A nanobody against holo-[acyl-carrier-protein] synthase

The surface this nanobody covers on holo-[acyl-carrier-protein] synthase from Heliobacteriaceae is built from strands and neighbouring helices. It offers exposed backbone for hydrogen bonding, aromatic and aliphatic side chains, and several glutamates. All structures and outcomes described here are computed views of that interface, and none is a laboratory measurement.

Target sequence: MDSMAVGCDIVEISRIREAAQRHPRFLRRVFSPAEIAECESRPNPWQSFAARFAAKEAVIKALPAGCSPALTEMEVLRDPAGKPQLFFTGAAAGLVEKSGWNGWSVSLSHDRDHAIATVIAWRTKREEAMRCDL

Starting nanobody sequence: QVQLQESGGGLVQAGGSLRLSCAASGSISSIHSMGWYRQAPGKQRELVAHSYGEEYTEYADSVKGRFTISRDNAKNTVYLQMNSLKPEDTAVYYCNARALIRNPLLRDYWGQGTQVTVSS

Predicted starting complex, target first:
Amino acid sequence: MDSMAVGCDIVEISRIREAAQRHPRFLRRVFSPAEIAECESRPNPWQSFAARFAAKEAVIKALPAGCSPALTEMEVLRDPAGKPQLFFTGAAAGLVEKSGWNGWSVSLSHDRDHAIATVIAWRTKREEAMRCDL
Amino acid sequence: QVQLQESGGGLVQAGGSLRLSCAASGSISSIHSMGWYRQAPGKQRELVAHSYGEEYTEYADSVKGRFTISRDNAKNTVYLQMNSLKPEDTAVYYCNARALIRNPLLRDYWGQGTQVTVSS
Repeated sequence: MDSMAVGCDIVEISRIREAAQRHPRFLRRVFSPAEIAECESRPNPWQSFAARFAAKEAVIKALPAGCSPALTEMEVLRDPAGKPQLFFTGAAAGLVEKSGWNGWSVSLSHDRDHAIATVIAWRTKREEAMRCDL
Repeated sequence: QVQLQESGGGLVQAGGSLRLSCAASGSISSIHSMGWYRQAPGKQRELVAHSYGEEYTEYADSVKGRFTISRDNAKNTVYLQMNSLKPEDTAVYYCNARALIRNPLLRDYWGQGTQVTVSS
């Protein structure tokens, strides 16, 4: 049986910008305060928002059917090296733990019009070896 | 379990300075990152500053250049130096610690908050 799962999503950047402009609470309903501050610090924040939205959709696609974490509880934040890292908080942390998919990796990219995210998940409960990079 | 205790809040005139402290205790080795958040009456809690690792810090745009987050690892304490305070900085300031249960699972811990009031 599968030891890895993958999710991928592509998002038109303008759709995220337009949703936020039409709906004053859109950003707060989708993104955590930390994510909003990080994205707004970028020269083009909408690329960053769209990429993180795509990442959250990709997580949902990688999870078993019926697992749908709250969007604000799936956080994509950069580490000290500037690489995006995926974190689960609140109820989403418990949901992910119960799913058995406890290892995760994310990659983000964009062009002028679209943002894409890919996530990989794997089972770690049977993995007791020292996996120092994971 | 992580416990957080804020101190250093108070009343200050506009243009003044305050230094907030947050002492962490309990399972401190599991702390992934620490930060400061604030909530004014009738508003949602917002990020002020978040220290993500030793070299990476995020600040809200409204406080950049005026506020500085720092840590004293020997004391397990995070500080927020607040300079050039404005009345709009008036809020309850909360310390946050985000501890890894295991990668990528985080749990948030919050202090009880400390009031900062900036008079004009």

Residues are numbered sequentially along each chain, without an antibody numbering scheme. At the start, the binder's CDR3 loop lies along the target strand carrying F87, F88 and T89. Binder H32, in CDR1, also meets target F87, and binder framework residue L47 rests against target A37. Each mutant carries a single swap and is compared with the working design, the best sequence up to that point.

The P104L swap, in CDR3, is flagged for a large predicted loss of affinity. The proline lies against target F88 and W104, and its backbone hydrogen bonds to that of F88. With leucine, the binder cannot be placed reliably. Proline restricts backbone rotation, so it may hold the loop in a shape that pairs with the target strand.

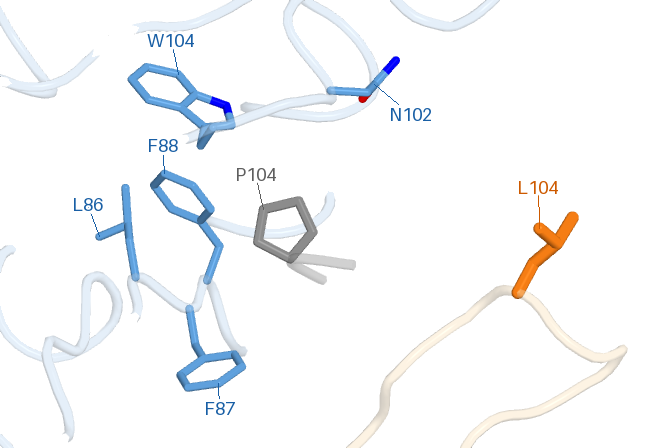
P104L overlaid on the earlier pose, with the old side chain gray, the new one orange, and target residues including F88 and W104 blue. Here and below, any dashes link polar atoms that lie close in one sampled model; the text follows the consensus of the predictions, so the two can differ.

Following L105A, also in CDR3, the complex is predicted to be less stable. The leucine sits among target F88, A93, V96 and E97, between strand and helix, whereas the alanine mutant has no well-defined position on the target. In this sequence, the loop may depend on the nonpolar surface that leucine buries.

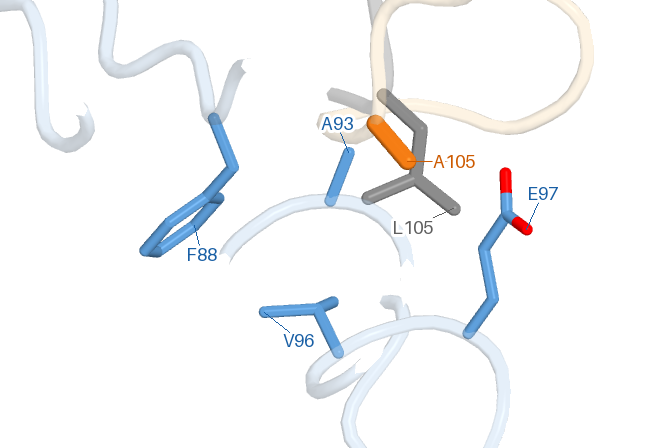
L105A beside target F88, A93, V96 and E97.

Against the working design, L106Q is predicted to give a poorer binder. This CDR3 leucine contacts target F87 and T89 while its backbone pairs with F88. The mutant's placement is uncertain. Glutamine retains the same backbone groups, so the likely cost is a polar amide beside the aromatic ring of F87.

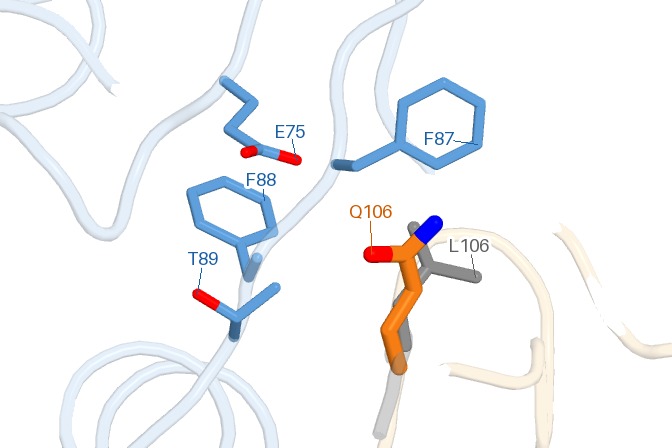
L106Q with target E75, F87, F88 and T89.

With Y56D in CDR2, the nanobody is expected to bind less well. The tyrosine only grazes target E38, and no dependable arrangement emerges for the aspartate mutant. Since there is little contact to lose, repulsion between the new carboxylate and E38 is a plausible cause.

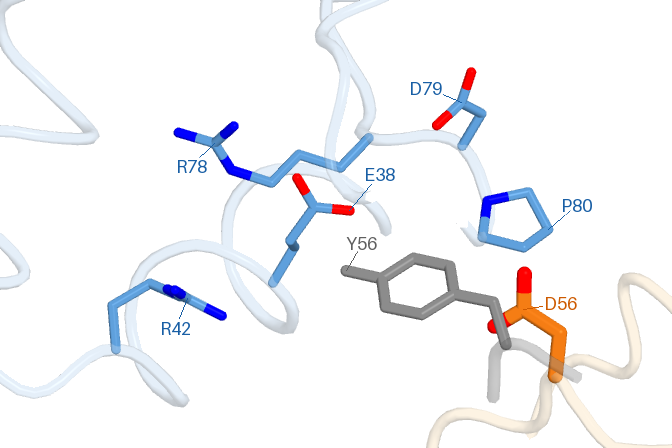
Y56D near target E38, R42, R78 and D79.

Swapping in L105N is predicted to weaken binding greatly. The leucine's contacts with target F88, A93, V96 and E97 give way to an unresolved interface. Asparagine is similar in shape, but its amide needs hydrogen-bond partners that this largely nonpolar patch probably cannot supply.

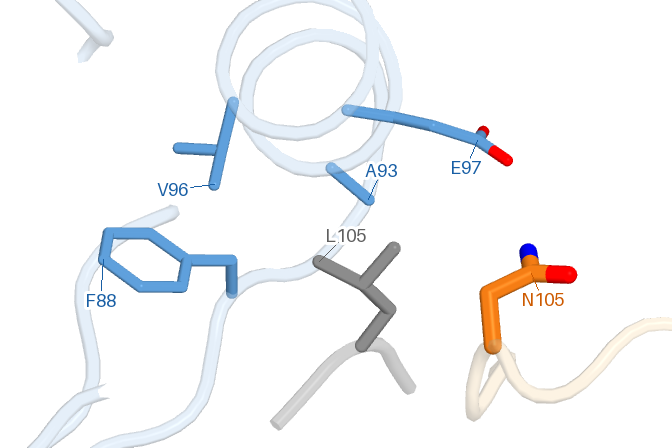
L105N overlaid on the earlier pose, among target F88, A93, V96 and E97.

The R102L mutant shows sharply reduced binding in the prediction. Binder R102, in CDR3, leans on target N102 and hydrogen bonds to it, while the leucine mutant has no clear binding mode. Leucine lacks the reach, charge and hydrogen-bond donors of arginine, any of which could matter here.

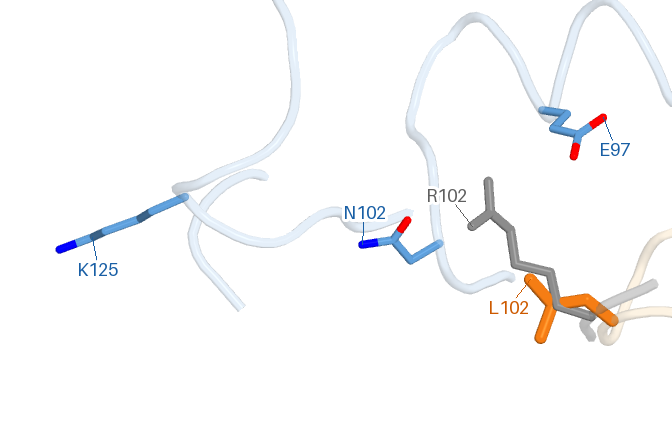
R102L near target E97, N102 and K125.

For R98A, the forecast is a large drop in affinity. This CDR3 arginine forms a salt bridge with target E75, which alanine cannot do, and the mutant's location on the target is doubtful. The charge pair may help keep the loop aligned with the strands.

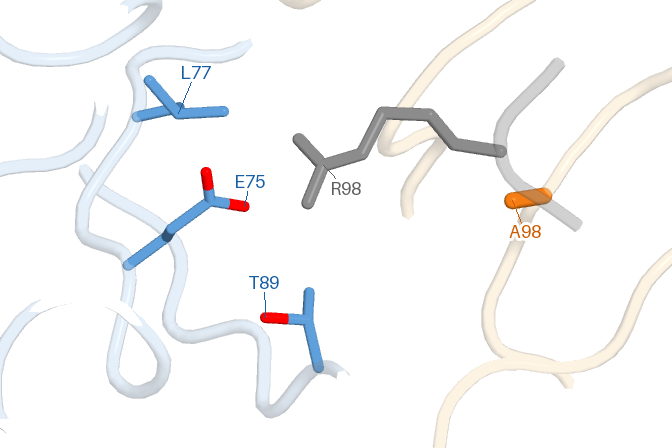
R98A with target E75, L77 and T89.

After P104R, the modelled complex is less stable. The proline's fit against target F88 and W104 has no trustworthy counterpart in the mutant. Lost backbone rigidity is again a reasonable inference, although the contacts do not explain why arginine costs less than leucine.

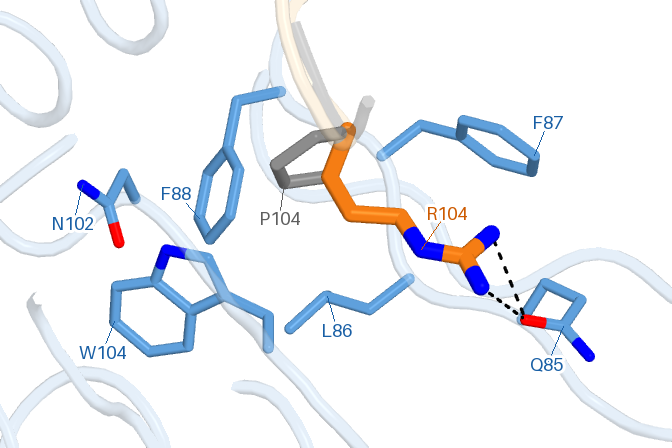
P104R beside target F87, F88, N102 and W104.

Compared with the working design, still the starting sequence, N103Y is predicted to give a better binder. The CDR3 asparagine only brushes target N102. Tyrosine spreads across target Q85, L86, F87 and W104 and hydrogen bonds to the backbone of L86. A broad ring with a polar tip seems well suited to this mixture of nonpolar side chains and exposed backbone. Elsewhere, binder R98 gains a hydrogen bond to target T89, and binder R102 a salt bridge with target E127. N103Y is carried forward.

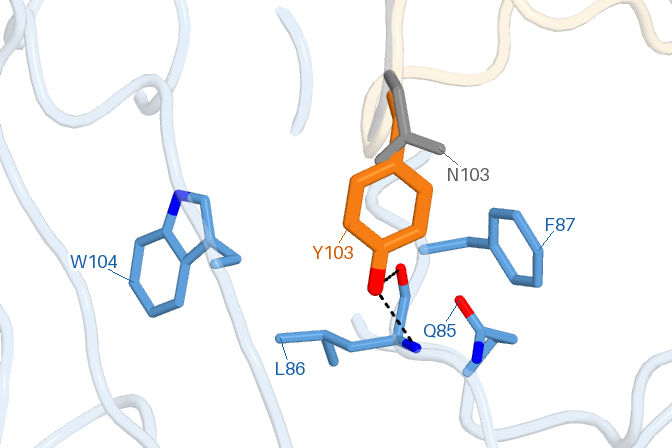
N103Y with target Q85, L86, F87 and W104.

With L100F in CDR3, the nanobody is expected to bind more weakly. Both side chains contact target F87, but the mutant loses the binder R98 hydrogen bond to target T89, the binder R102 salt bridge with target E127, and the contact of binder Y103 with target W104. The bulkier ring may push the loop out of position. Leucine stays.

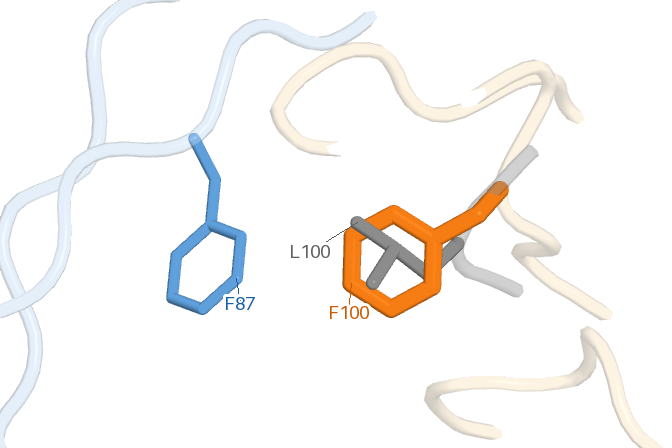
L100F beside target F87.

Swapping L105A into the design that carries Y103 is predicted to strengthen binding. Where leucine nestles among target F88, A93, V96 and E97, alanine just skims F88 and A93. Binder R98 loses its hydrogen bond and packing with target T89, and binder R102 its salt bridge with target E127. In exchange, binder Y52 and Y56 meet target A37 and S41 respectively, and binder Y103 hydrogen bonds to the backbone of target W104.

The same swap is unfavorable in the starting sequence, and the two backgrounds differ only by N103Y. Perhaps, once tyrosine anchors the loop, a smaller residue at 105 lets CDR2 settle against the target. L105A joins the working design.

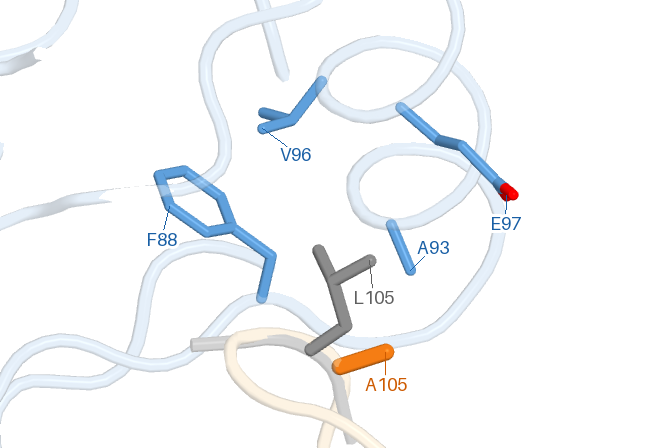
L105A among target F88, A93, V96 and E97.

The H32T mutant shows improved computed binding. The CDR1 histidine lies against target L77 and F87, whereas threonine makes only glancing contact with F87. No new contact accounts for the gain, though the smaller side chain might relieve crowding. H32T is kept alongside N103Y and L105A.

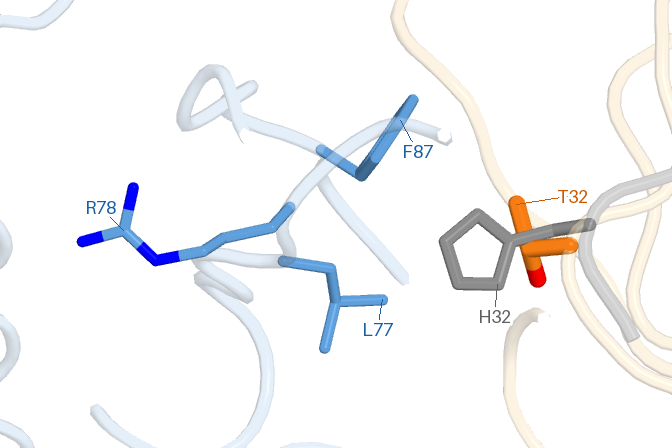
H32T near target L77, R78 and F87.

Y56S is flagged for a steep fall in predicted affinity. In the working design, the tyrosine now hydrogen bonds to target E38 and rests against E38 and S41. The serine mutant cannot be positioned with confidence. Serine keeps a hydroxyl, but probably offers too little nonpolar surface to cover this helix.

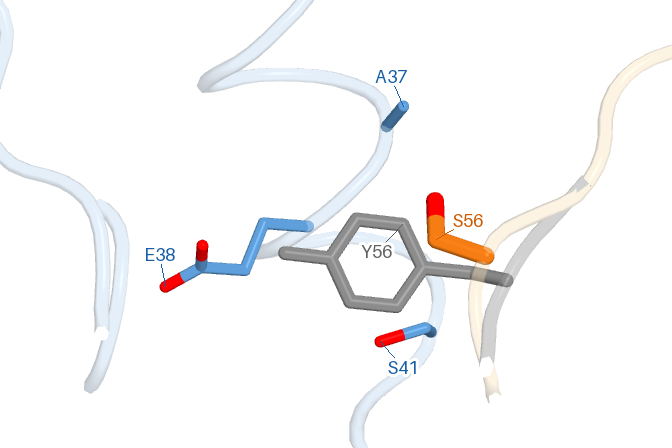
Y56S overlaid on the earlier pose, with target A37, E38 and S41.

Following P104F, the complex is predicted to be far less stable. The proline now fits against target F88, N102 and W104 and keeps its backbone bond to F88, while the mutant's interface is poorly defined. Aromatic neighbours do not guarantee room for another ring, and phenylalanine also removes the constraint on the backbone.

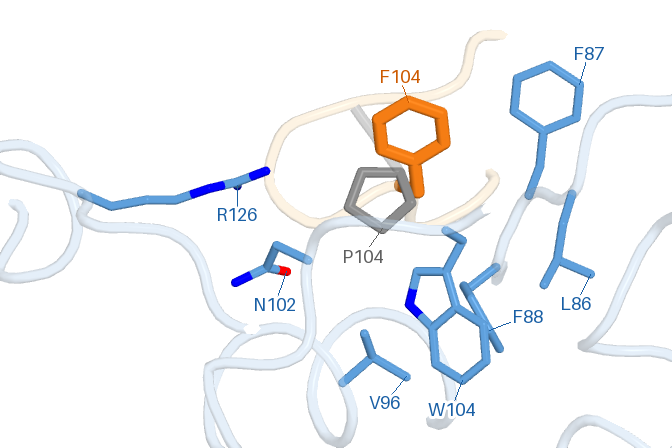
P104F overlaid on the earlier pose, near target F88, V96, N102 and W104.

Relative to the working design, R102A is predicted to give a much poorer binder. The arginine now lies against target R126, placing like charges close together, yet replacing it leaves no convincing bound arrangement. The contacts do not explain this result. Together with R102L, it suggests a role beyond any single pairing, perhaps in shaping the loop.

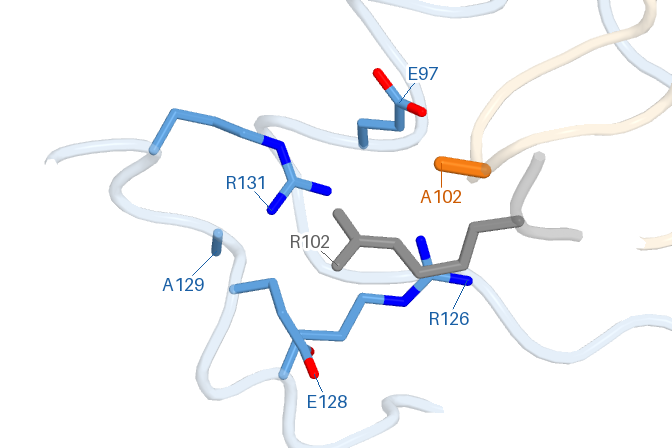
R102A overlaid on the earlier pose, near target E97, R126 and E128.

With P104Y in place, the nanobody is expected to bind far worse. The proline's backbone bond to target F88 and its contacts with F88, N102 and W104 give way to an uncertain placement. The hydroxyl does not rescue an aromatic ring here, consistent with a need for proline's compact, constrained shape.

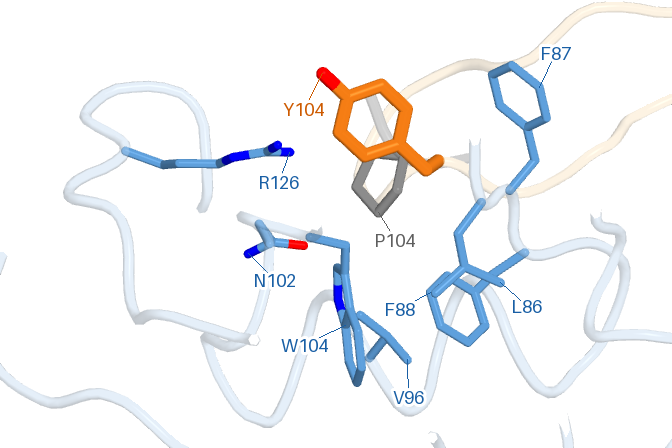
P104Y overlaid on the earlier pose, beside target F88, V96, N102 and W104.

Swapping in L106I leaves predicted binding about the same. Isoleucine preserves the leucine's contacts with target F87 and T89 and its backbone bond to F88. Binder Y52 gains contact with target P33, while binder R102 no longer rests on target R126. Set beside L106Q, this suggests that nonpolar character matters more than branching. The working design keeps leucine.

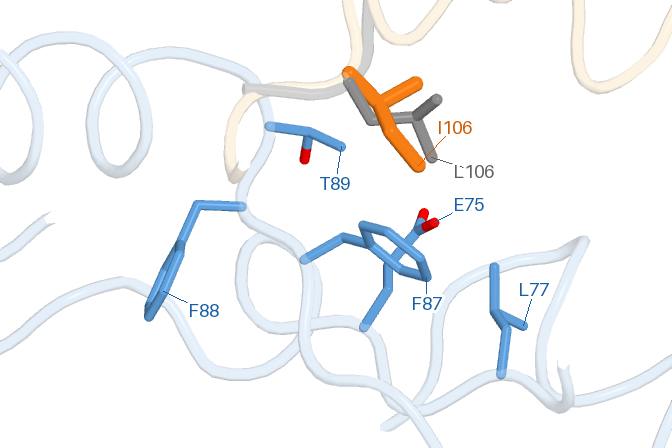
L106I with target E75, L77, F87, F88 and T89.

The Y56V mutant shows stronger binding in the prediction. Valine gives up the tyrosine's hydrogen bond and packing with target E38, keeps contact with S41 and adds A37. Binder Y52 also reaches target P33. Given the losses with aspartate and serine, nonpolar contact with the helix appears to count for more than the hydrogen bond. Y56V is retained.

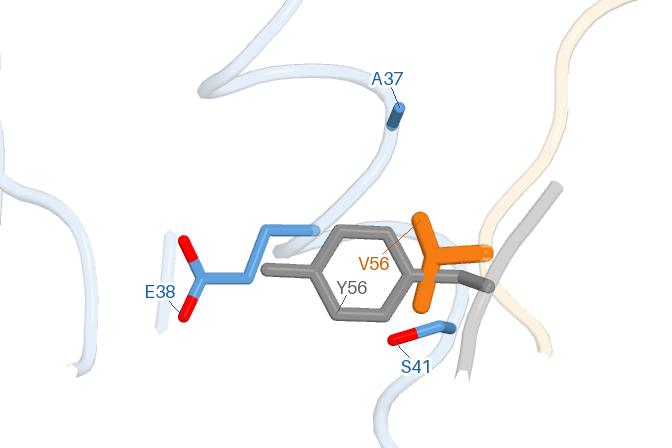
Y56V beside target A37, E38 and S41.

The best design overall combines H32T, Y56V, N103Y and L105A. It is predicted to bind far better than the starting nanobody, and its interface is modelled with confidence.

Final sequence: QVQLQESGGGLVQAGGSLRLSCAASGSISSITSMGWYRQAPGKQRELVAHSYGEEVTEYADSVKGRFTISRDNAKNTVYLQMNSLKPEDTAVYYCNARALIRYPALRDYWGQGTQVTVSS

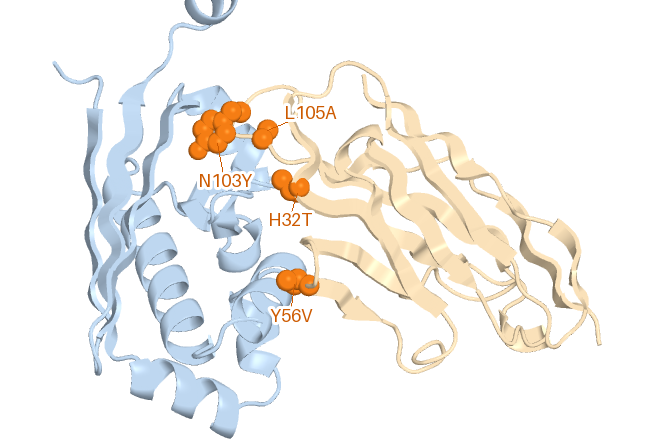
The whole final complex, with the target pale blue, the binder pale orange, and the side chains changed by H32T, Y56V, N103Y and L105A as orange spheres.

The predictions favor a binder whose CDR3 pairs with the backbone of target F88 through positions 104 and 106. Position 104 calls for proline, since leucine, arginine, phenylalanine and tyrosine all fare worse. Position 106 takes leucine or isoleucine in preference to glutamine. Around this core, the favored binder residues are tyrosine at 103 to cover target L86, F87 and W104, leucine at 100 against target F87, and arginine at 98 to pair with target E75. Binder R102 is worth keeping although its role is unclear. Binder R107 forms a salt bridge with target E97 in the final model, but no swap tests it.

On the helix carrying target P33, A34, A37 and S41, the predictions favor nonpolar contact from binder Y52 and a valine at 56, where aspartate and serine are best avoided. They also disfavor phenylalanine at binder position 100 and asparagine at 105. Smaller side chains are preferred at two positions: threonine at 32, and alanine at 105 provided that tyrosine is already in place at 103.